Q: The target is the HigA family addiction module antidote protein from Dyella telluris.

Target sequence: MRLTLAPPPAPPPVLLHPRLQIDTATRLRSPGVVLRDDFMRPNSVSANELARRSGIPAWHIRCVLVGAPIHAEEAWRLADALNTSALYWLLLQARYDLDQVMRSNSRGVRGVE

Starting minibinder: SSNLKLSDLTFDDDDDREFAESAFGAVEAGHEDLIRFAIKYISEKYPGNPEFRKLKKYLESQL

Backbone model:
């Protein structure tokens, strides 16, 4: 007979949408960084090509890539062009904005050392 | 009379020219949020650049 003491199962994760979790130790990526690194670069999609597919002007896409905020119309058009939900892009923006605020408000908590 | 055009500006870097094009696009579209973004971006990224100082003043006049 083998004695086996398996560890208890991990508690379920906090019930947040997987892409809505915020980690105060790790800086979240802006929607523009996500757009560039997770969608455009892996698929070799240029700003001009994305403009053609989405109907967002190329100049506007370039603004987003350097940090301009996105709103509902951009989220709708990106969702259609990239086969995501529109809510995905809006939540990325909201999470990024909250991360910036949380980092501004939480510095100085590490006074133990 | 106090209109600025992209051709009135000179850039050494293609990325800088593309950003300036984007700012003019925002003005043409009347997109106030993006005009304000461009003003802030110029202030942070190009604080000593005289071409971008001209562009920033123009953008401010469009709000």
């Amino acid at each position: 007979m083998r004695l086996t003491l398996a560890p208890p199962p991990a508690p379920p994760p906090v019930l947040l949408h997987p892409r809505l979790q915020i980690d105060t130790a790790t800086r979240l990526r802006s929607p523009g960084v996500v757009l560039r690194d997770d969608f455009m670069r892996p698929n070799s999609v240029s700003a001009n090509e994305l403009a053609r597919r989405s109907g967002i002007p190329a100049w506007h896409i370039r603004c987003v890539l350097v940090g301009a905020p996105i709103h509902a119309e951009e989220a709708w058009r990106l969702a259609d062009a990239l086969n995501t939900s529109a809510l995905y892009w809006l939540l990325l923006q909201a999470r990024y904005d909250l991360d910036q605020v949380m980092r501004s408000n939480s510095r100085g908590v590490r006074g133990v050392e | 009379s106090s209109n600025l055009k992209l051709s009135d500006l000179t850039f050494d870097d293609d990325d800088d020219r593309e950003f300036a094009e984007s700012a003019f696009g925002a003005v043409e579209a009347g997109h106030e949020d993006l005009i304000r973004f461009a003003i802030k971006y110029i202030s942070e990224k190009y604080p000593g650049n005289p071409e971008f100082r001209k562009l920033k003043k123009y953008l401010e006049s469009q709000l």

A: All structures and binding outcomes here are computer predictions, not measurements.

Q: The first step changes the binder with Gly25Ile in helix 1 and Tyr41Met in helix 2. Gly25 only grazes the target's Trp59, and Tyr41 rests against the target's Val66. What happens?

A: The pair is expected to reduce affinity sharply, so the starting design remains the baseline. No reliable bound arrangement emerges. Isoleucine may crowd Trp59 where glycine leaves room, but either change could be responsible.

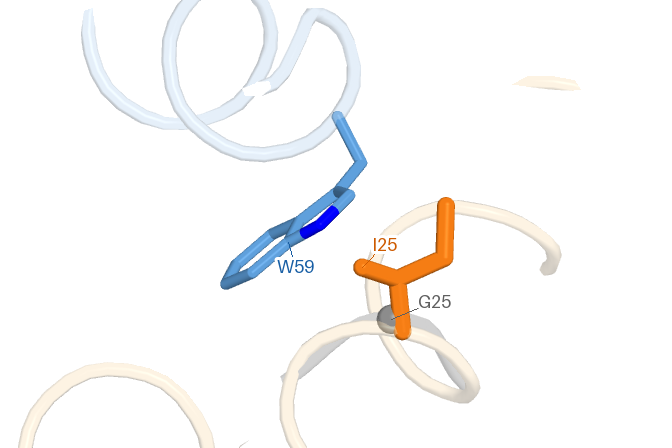
Gly25Ile is overlaid on the baseline pose beside target Trp59, with the old residue gray, the new orange and the target blue. Here and below, any dashes link polar atoms that lie close in one sampled model; the text counts only contacts that most of the models share.

Q: What about Ala29Met with Tyr41Ile? Ala29, in helix 1, touches the target's Trp59, while Tyr41 meets the target's Val66.

A: A large reduction in affinity is expected, and both changes are dropped. The binder cannot be placed with confidence. A longer side chain near Trp59 or the loss of the tyrosine ring could be the cause.

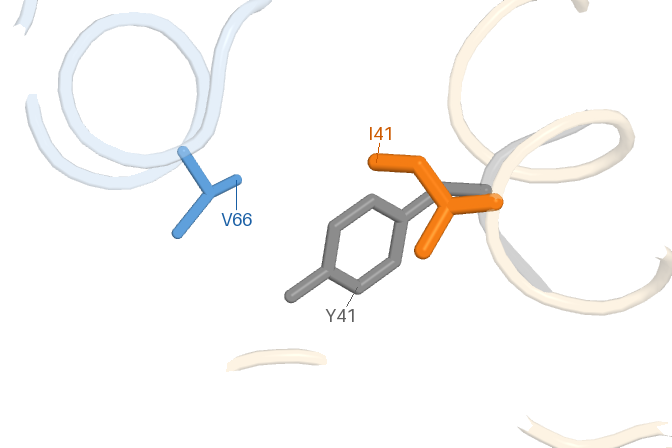
Tyr41Ile is overlaid on the baseline pose near target Val66.

Q: Lys40, in helix 2, has no consistent contact with the target. What does Lys40Arg do?

A: It is expected to leave affinity about the same, and the baseline keeps lysine. Arginine finds no steady partner either, so exchanging these positive charges probably matters little to the interface.

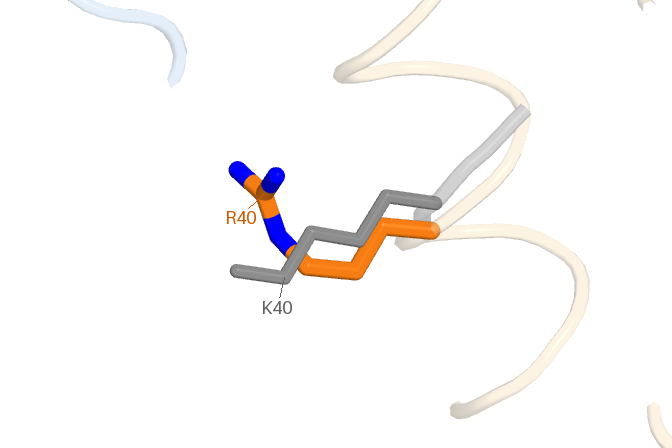
Lys40Arg is shown with no target residue close enough to draw.

Q: How does Ala29Ile fare alone, replacing the alanine that lies against the target's Trp59?

A: It is expected to reduce affinity greatly and is not kept. There is no dependable pose to read contacts from. Isoleucine branches right beside the backbone, which may fit poorly between the helix and the tryptophan ring.

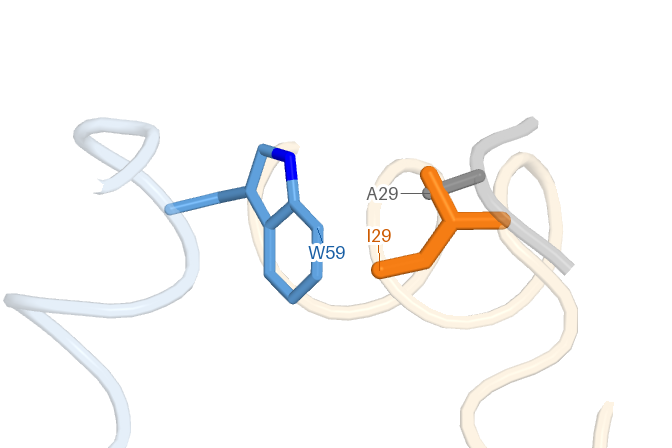
Ala29Ile is shown beside target Trp59.

Q: The next step combines Asp33Ser and Phe37Ser in helix 2. Asp33 touches the target's His71, and Phe37 covers the target's Val66, Gly67 and Ala68. What is the result?

A: Together they are expected to reduce affinity steeply, so the baseline stands. The complex becomes uncertain. Serine is plausibly too small to replace either the ring's packing or the acid's reach, though the two effects cannot be separated.

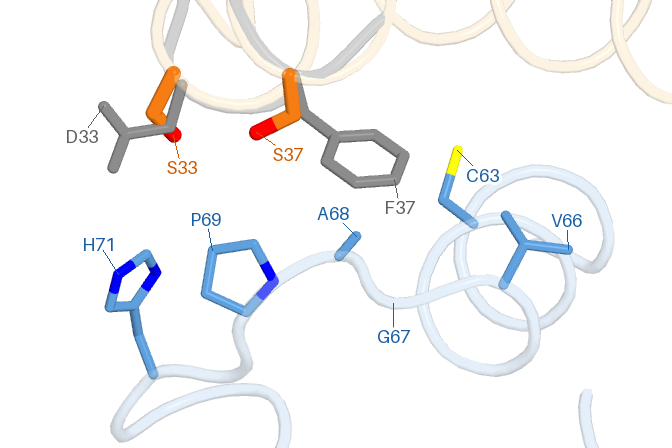
Phe37Ser and Asp33Ser are overlaid on the baseline pose near target Val66, Gly67, Ala68 and His71.

Q: And Phe37Trp, at that same contact with the target's Val66, Gly67 and Ala68?

A: This change is expected to enhance affinity and enters the baseline. Trp37 keeps those contacts, extends to the target's Cys63 and Pro69, and hydrogen-bonds to the backbone of Gly67. The larger ring probably suits this loop because it covers more surface and carries an NH donor that phenylalanine lacks.

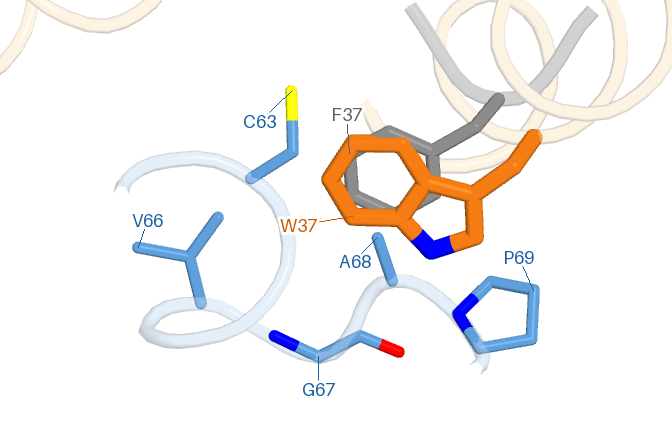
Phe37Trp is shown with target Cys63, Val66, Gly67, Ala68 and Pro69.

Q: In this baseline, Asp33 both touches and hydrogen-bonds to the target's His71. What comes of Asp33Glu?

A: It is expected to enhance affinity greatly, and Glu33 is carried forward with Trp37. Glutamate makes the same kinds of contact with His71, so the contacts alone do not explain the gain. Its extra methylene may let the carboxylate reach the histidine with less strain.

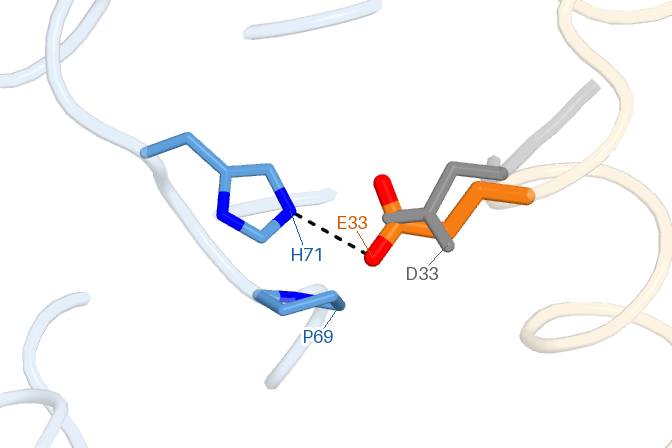
Asp33Glu is shown with target Pro69 and His71.

Q: Back in helix 1, Ala26 sits against the target's Trp59. How does Ala26Glu compare?

A: Affinity is expected to be much reduced, and alanine stays. No convincing pose is found. Glutamate likely brings too much bulk to a close contact, and burying its charge would add a further cost.

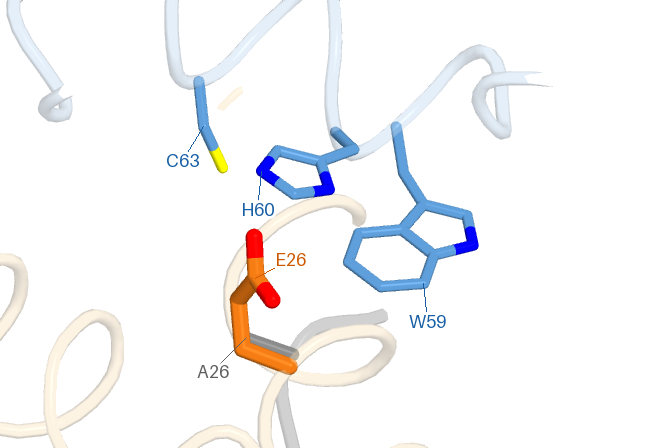
Ala26Glu is shown with target Trp59, His60 and Cys63.

Q: Ser22, a turn earlier, touches the target's Trp59 and hydrogen-bonds to its backbone. What about Ser22Val?

A: Valine is expected to reduce affinity substantially and is set aside. The binder's placement is again unclear. Valine cannot make the hydrogen bond, but its branched bulk in a tight space may matter more.

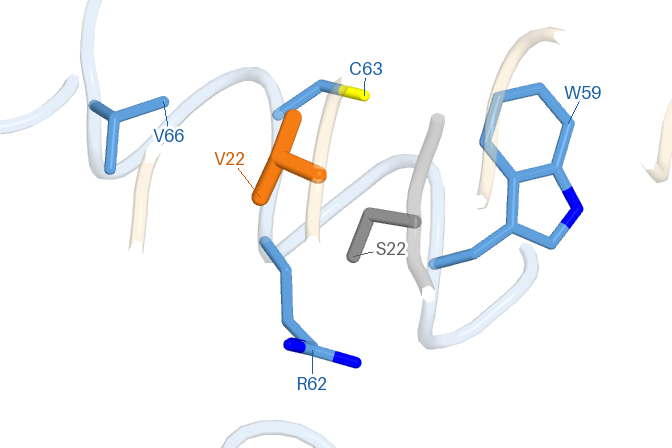
Ser22Val is shown with target Trp59, Arg62, Cys63 and Val66.

Q: Now Ser22Ala comes with Ala38Phe. Ser22 has that bond to the target's Trp59, while Ala38, in helix 2, has no regular target partner. Where does this lead?

A: The pair is expected to enhance affinity, and both join the baseline. Ala22 nestles against the target's Arg62, Cys63 and Val66, Phe38 meets Cys63 and Val66, and the binder's Leu34 now reaches Cys63. Some contacts lapse: binder Glu18 with target Arg62, binder Ala26 with target Trp59, and binder Trp37 with target Cys63. Nonpolar packing around Cys63 and Val66 seems to outweigh the lost hydrogen bond, though neither change can be credited alone.

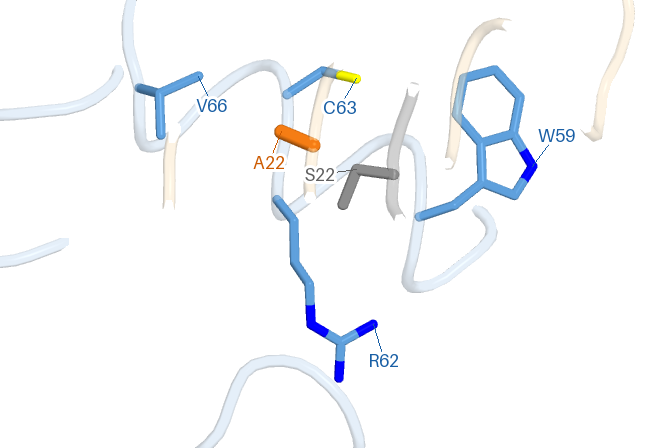
Ser22Ala is shown with target Trp59, Arg62, Cys63 and Val66.

Q: Gly25 still only brushes the target's Trp59. What does Gly25Met do by itself?

A: It is expected to reduce affinity markedly, so glycine remains. Met25 lies against the target's Trp59 and Arg62, while the binder's Ala22 loses Arg62. The added side chain may act as a wedge, making its own contacts while spoiling the neighboring fit.

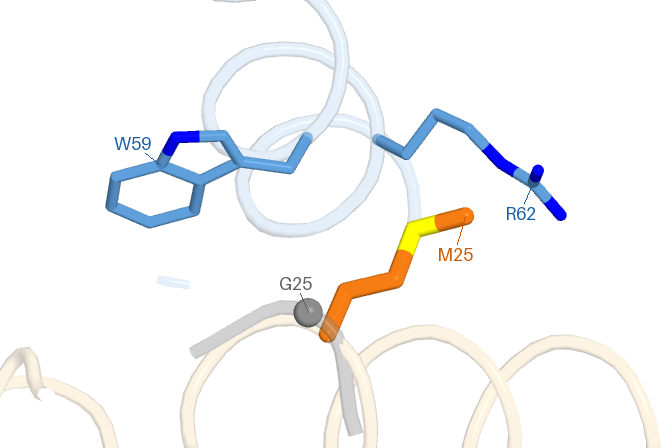
Gly25Met is shown with target Trp59 and Arg62.

Q: What about Phe19Met with Ala29Phe, both in helix 1? Phe19 contacts the target's Val66, and Ala29 the target's Trp59.

A: This step is expected to reduce affinity and is not adopted. Both new residues keep the same partners, so the contacts offer no clear explanation. Flexible methionine may cover Val66 less well, or phenylalanine may sit awkwardly against Trp59.

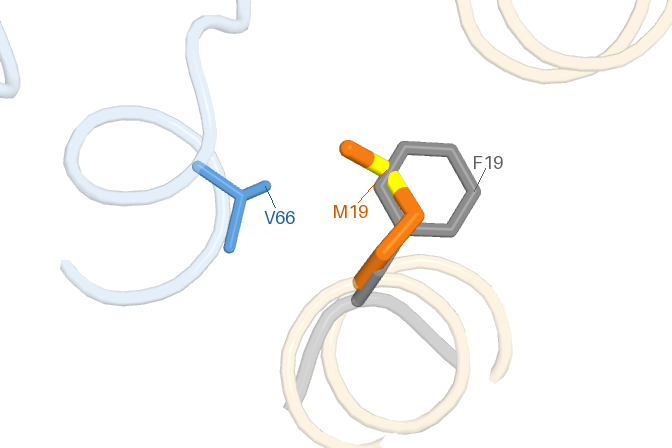
Phe19Met is shown beside target Val66.

Q: Trp37 now lies over the target's Gly67, Ala68 and Pro69. What happens when Trp37Phe restores the original residue?

A: The reversal is expected to reduce affinity strongly, and tryptophan stays. Phe37 touches the target's Val66, Gly67 and Ala68 but misses Pro69. Elsewhere on the binder, Tyr41 gains contact with Val66, Phe38 loses it, and Ala22 loses both Val66 and the target's Cys63. This suggests that tryptophan helps seat both helices.

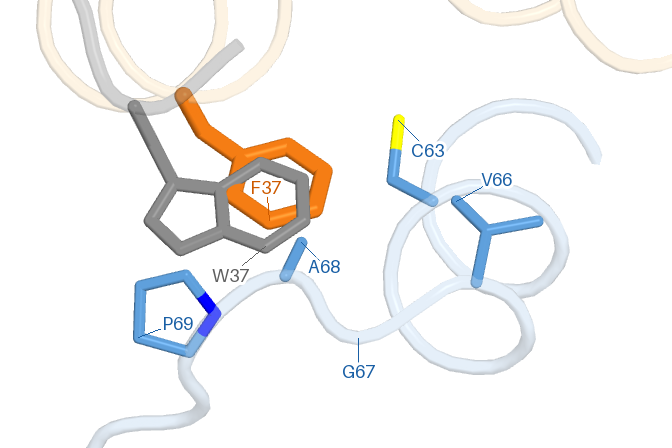
Trp37Phe is shown with target Cys63, Val66, Gly67, Ala68 and Pro69.

Q: And Trp37Phe together with Phe38Pro? Trp37 covers that target loop, and Phe38 the target's Cys63 and Val66.

A: Greatly reduced affinity is expected, leaving the baseline as it is. No trustworthy complex results. Beyond the cost of losing tryptophan, proline removes an aromatic contact and probably distorts helix 2, since it has no backbone NH for helical hydrogen bonding.

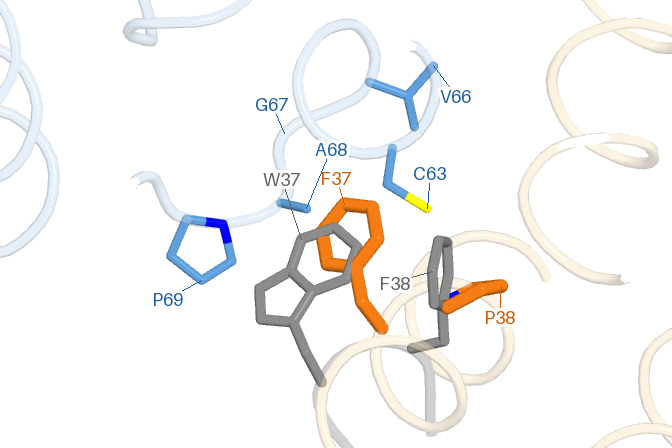
Trp37Phe and Phe38Pro are shown with target Cys63, Val66, Gly67, Ala68 and Pro69.

Q: Next come Gly25Trp and Ala26Asp. Both original residues skim the target's Trp59, and Ala26 also lightly touches the target's Cys63. How does the pair do?

A: It is expected to reduce affinity severely, and neither change is kept. The binder has no well-defined placement. A big ring and a charge probably obstruct the approach of helix 1, in line with the single changes at these positions.

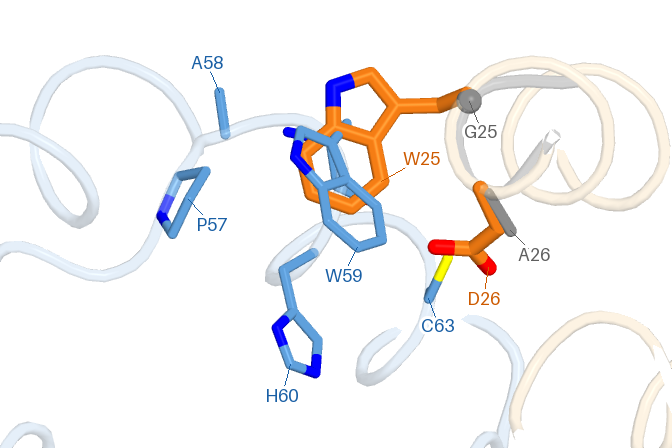
Gly25Trp and Ala26Asp are overlaid on the baseline pose near target Pro57, Ala58, Trp59, His60 and Cys63.

Q: Ala26Ile puts a nonpolar residue at that light contact with the target's Trp59 and Cys63. What follows?

A: Isoleucine is expected to reduce affinity by a wide margin, so Ala26 is retained. Ile26 presses on Trp59, and the binder's Trp37 gains the target's Cys63 and Val66. However, the binder's Ala22 loses both of those, and its Leu34 loses Cys63. Bulk appears sufficient to shift the interface here, even without charge.

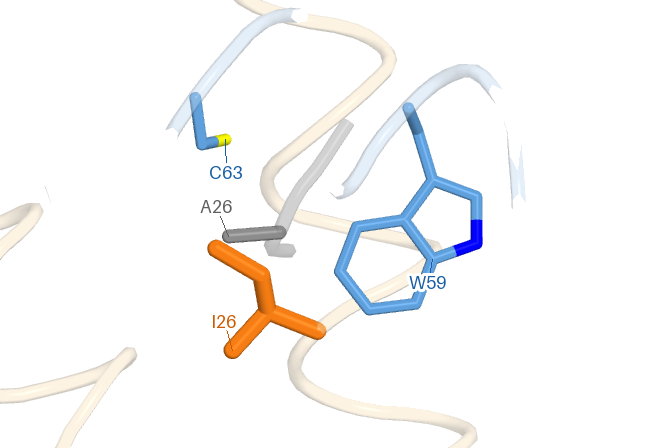
Ala26Ile is shown with target Trp59 and Cys63.

Q: Leu34, in helix 2, fits against the target's Trp59, His60 and Cys63. What is the effect of Leu34Gln?

A: It is expected to reduce affinity, and the baseline keeps leucine. Gln34 still touches Trp59 and forms a hydrogen bond to His60, but gives up the packing against His60 and Cys63. The bond probably does not repay the lost nonpolar contact and the cost of stripping water from an amide.

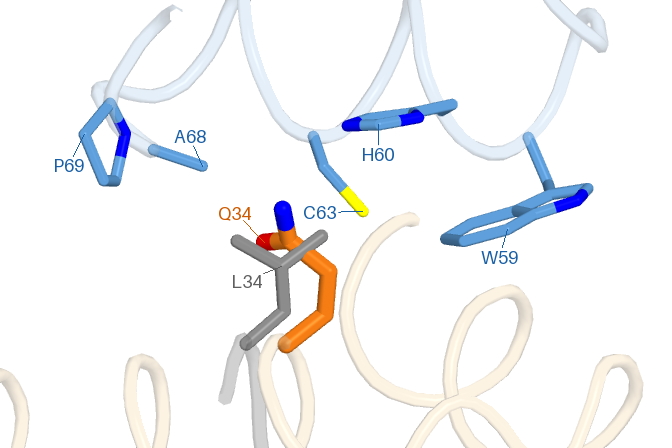
Leu34Gln is shown with target Trp59, His60, Cys63, Ala68 and Pro69.

Q: Ala22 meets the target's Arg62, Cys63 and Val66. How does Ala22Leu turn out?

A: The change is expected to reduce affinity sharply and is discarded. Leu22 keeps the same partners and the binder's Trp37 gains Val66, but the binder's Leu34 loses Cys63 and its Phe38 loses Val66. Leucine may take up room that helix 2 needs for its own packing.

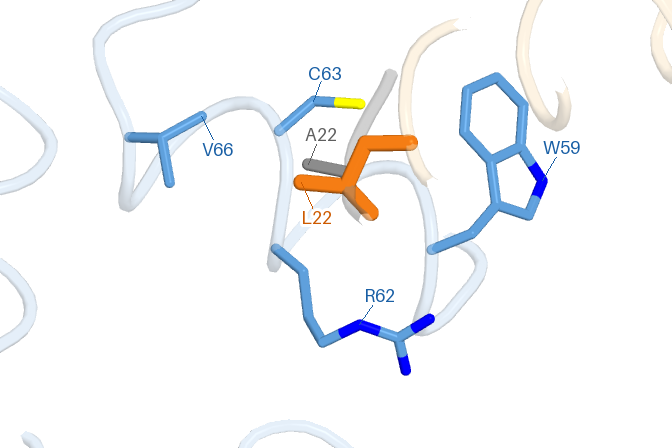
Ala22Leu is shown with target Trp59, Arg62, Cys63 and Val66.

Q: Which design is best overall?

A: It is the baseline carrying Ser22Ala, Asp33Glu, Phe37Trp and Ala38Phe. Together these are expected to enhance affinity greatly over the start, and the interface is predicted with confidence.

Final sequence: SSNLKLSDLTFDDDDDREFAEAAFGAVEAGHEELIRWFIKYISEKYPGNPEFRKLKKYLESQL

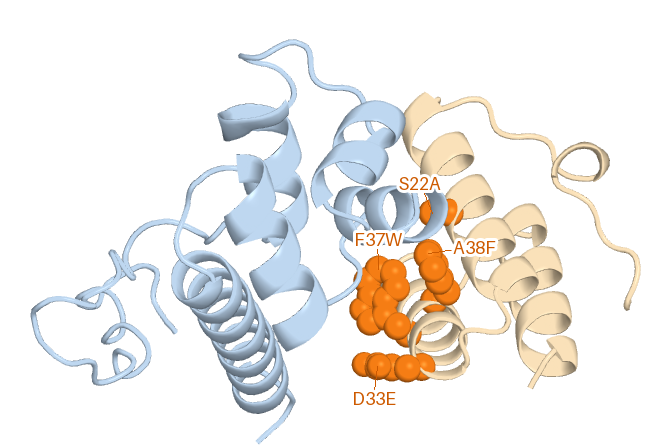
The final complex shows the target in pale blue and the binder in pale orange, with the changed side chains as orange spheres.

Q: What does this target want from a binder?

A: The predictions favor close nonpolar packing on the target's helical Trp59, His60, Arg62, Cys63 and Val66, extended onto the adjoining loop. On binder helix 2, they favor leucine at 34 against target Trp59, His60 and Cys63, tryptophan at 37 over target Gly67, Ala68 and Pro69, and glutamate at 33 hydrogen-bonded to target His71. Phenylalanine at 38 covers target Cys63 and Val66, though its benefit is seen only alongside Ser22Ala.

On binder helix 1, they favor small residues at the center: Ala22, Gly25, Ala26 and Ala29. Around these, binder Phe19 touches target Val66, binder Glu18 forms a salt bridge with target Arg36, and His31 in the binder's loop rests on target Trp59, although no step isolates their contributions.

The predictions argue against added bulk at binder positions 22, 25 and 26, an acid at 26, isoleucine at 29, polar glutamine at 34, a smaller ring at 37 and probably proline within helix 2. A new contact or hydrogen bond seems to be a poor trade when it displaces the packing around it.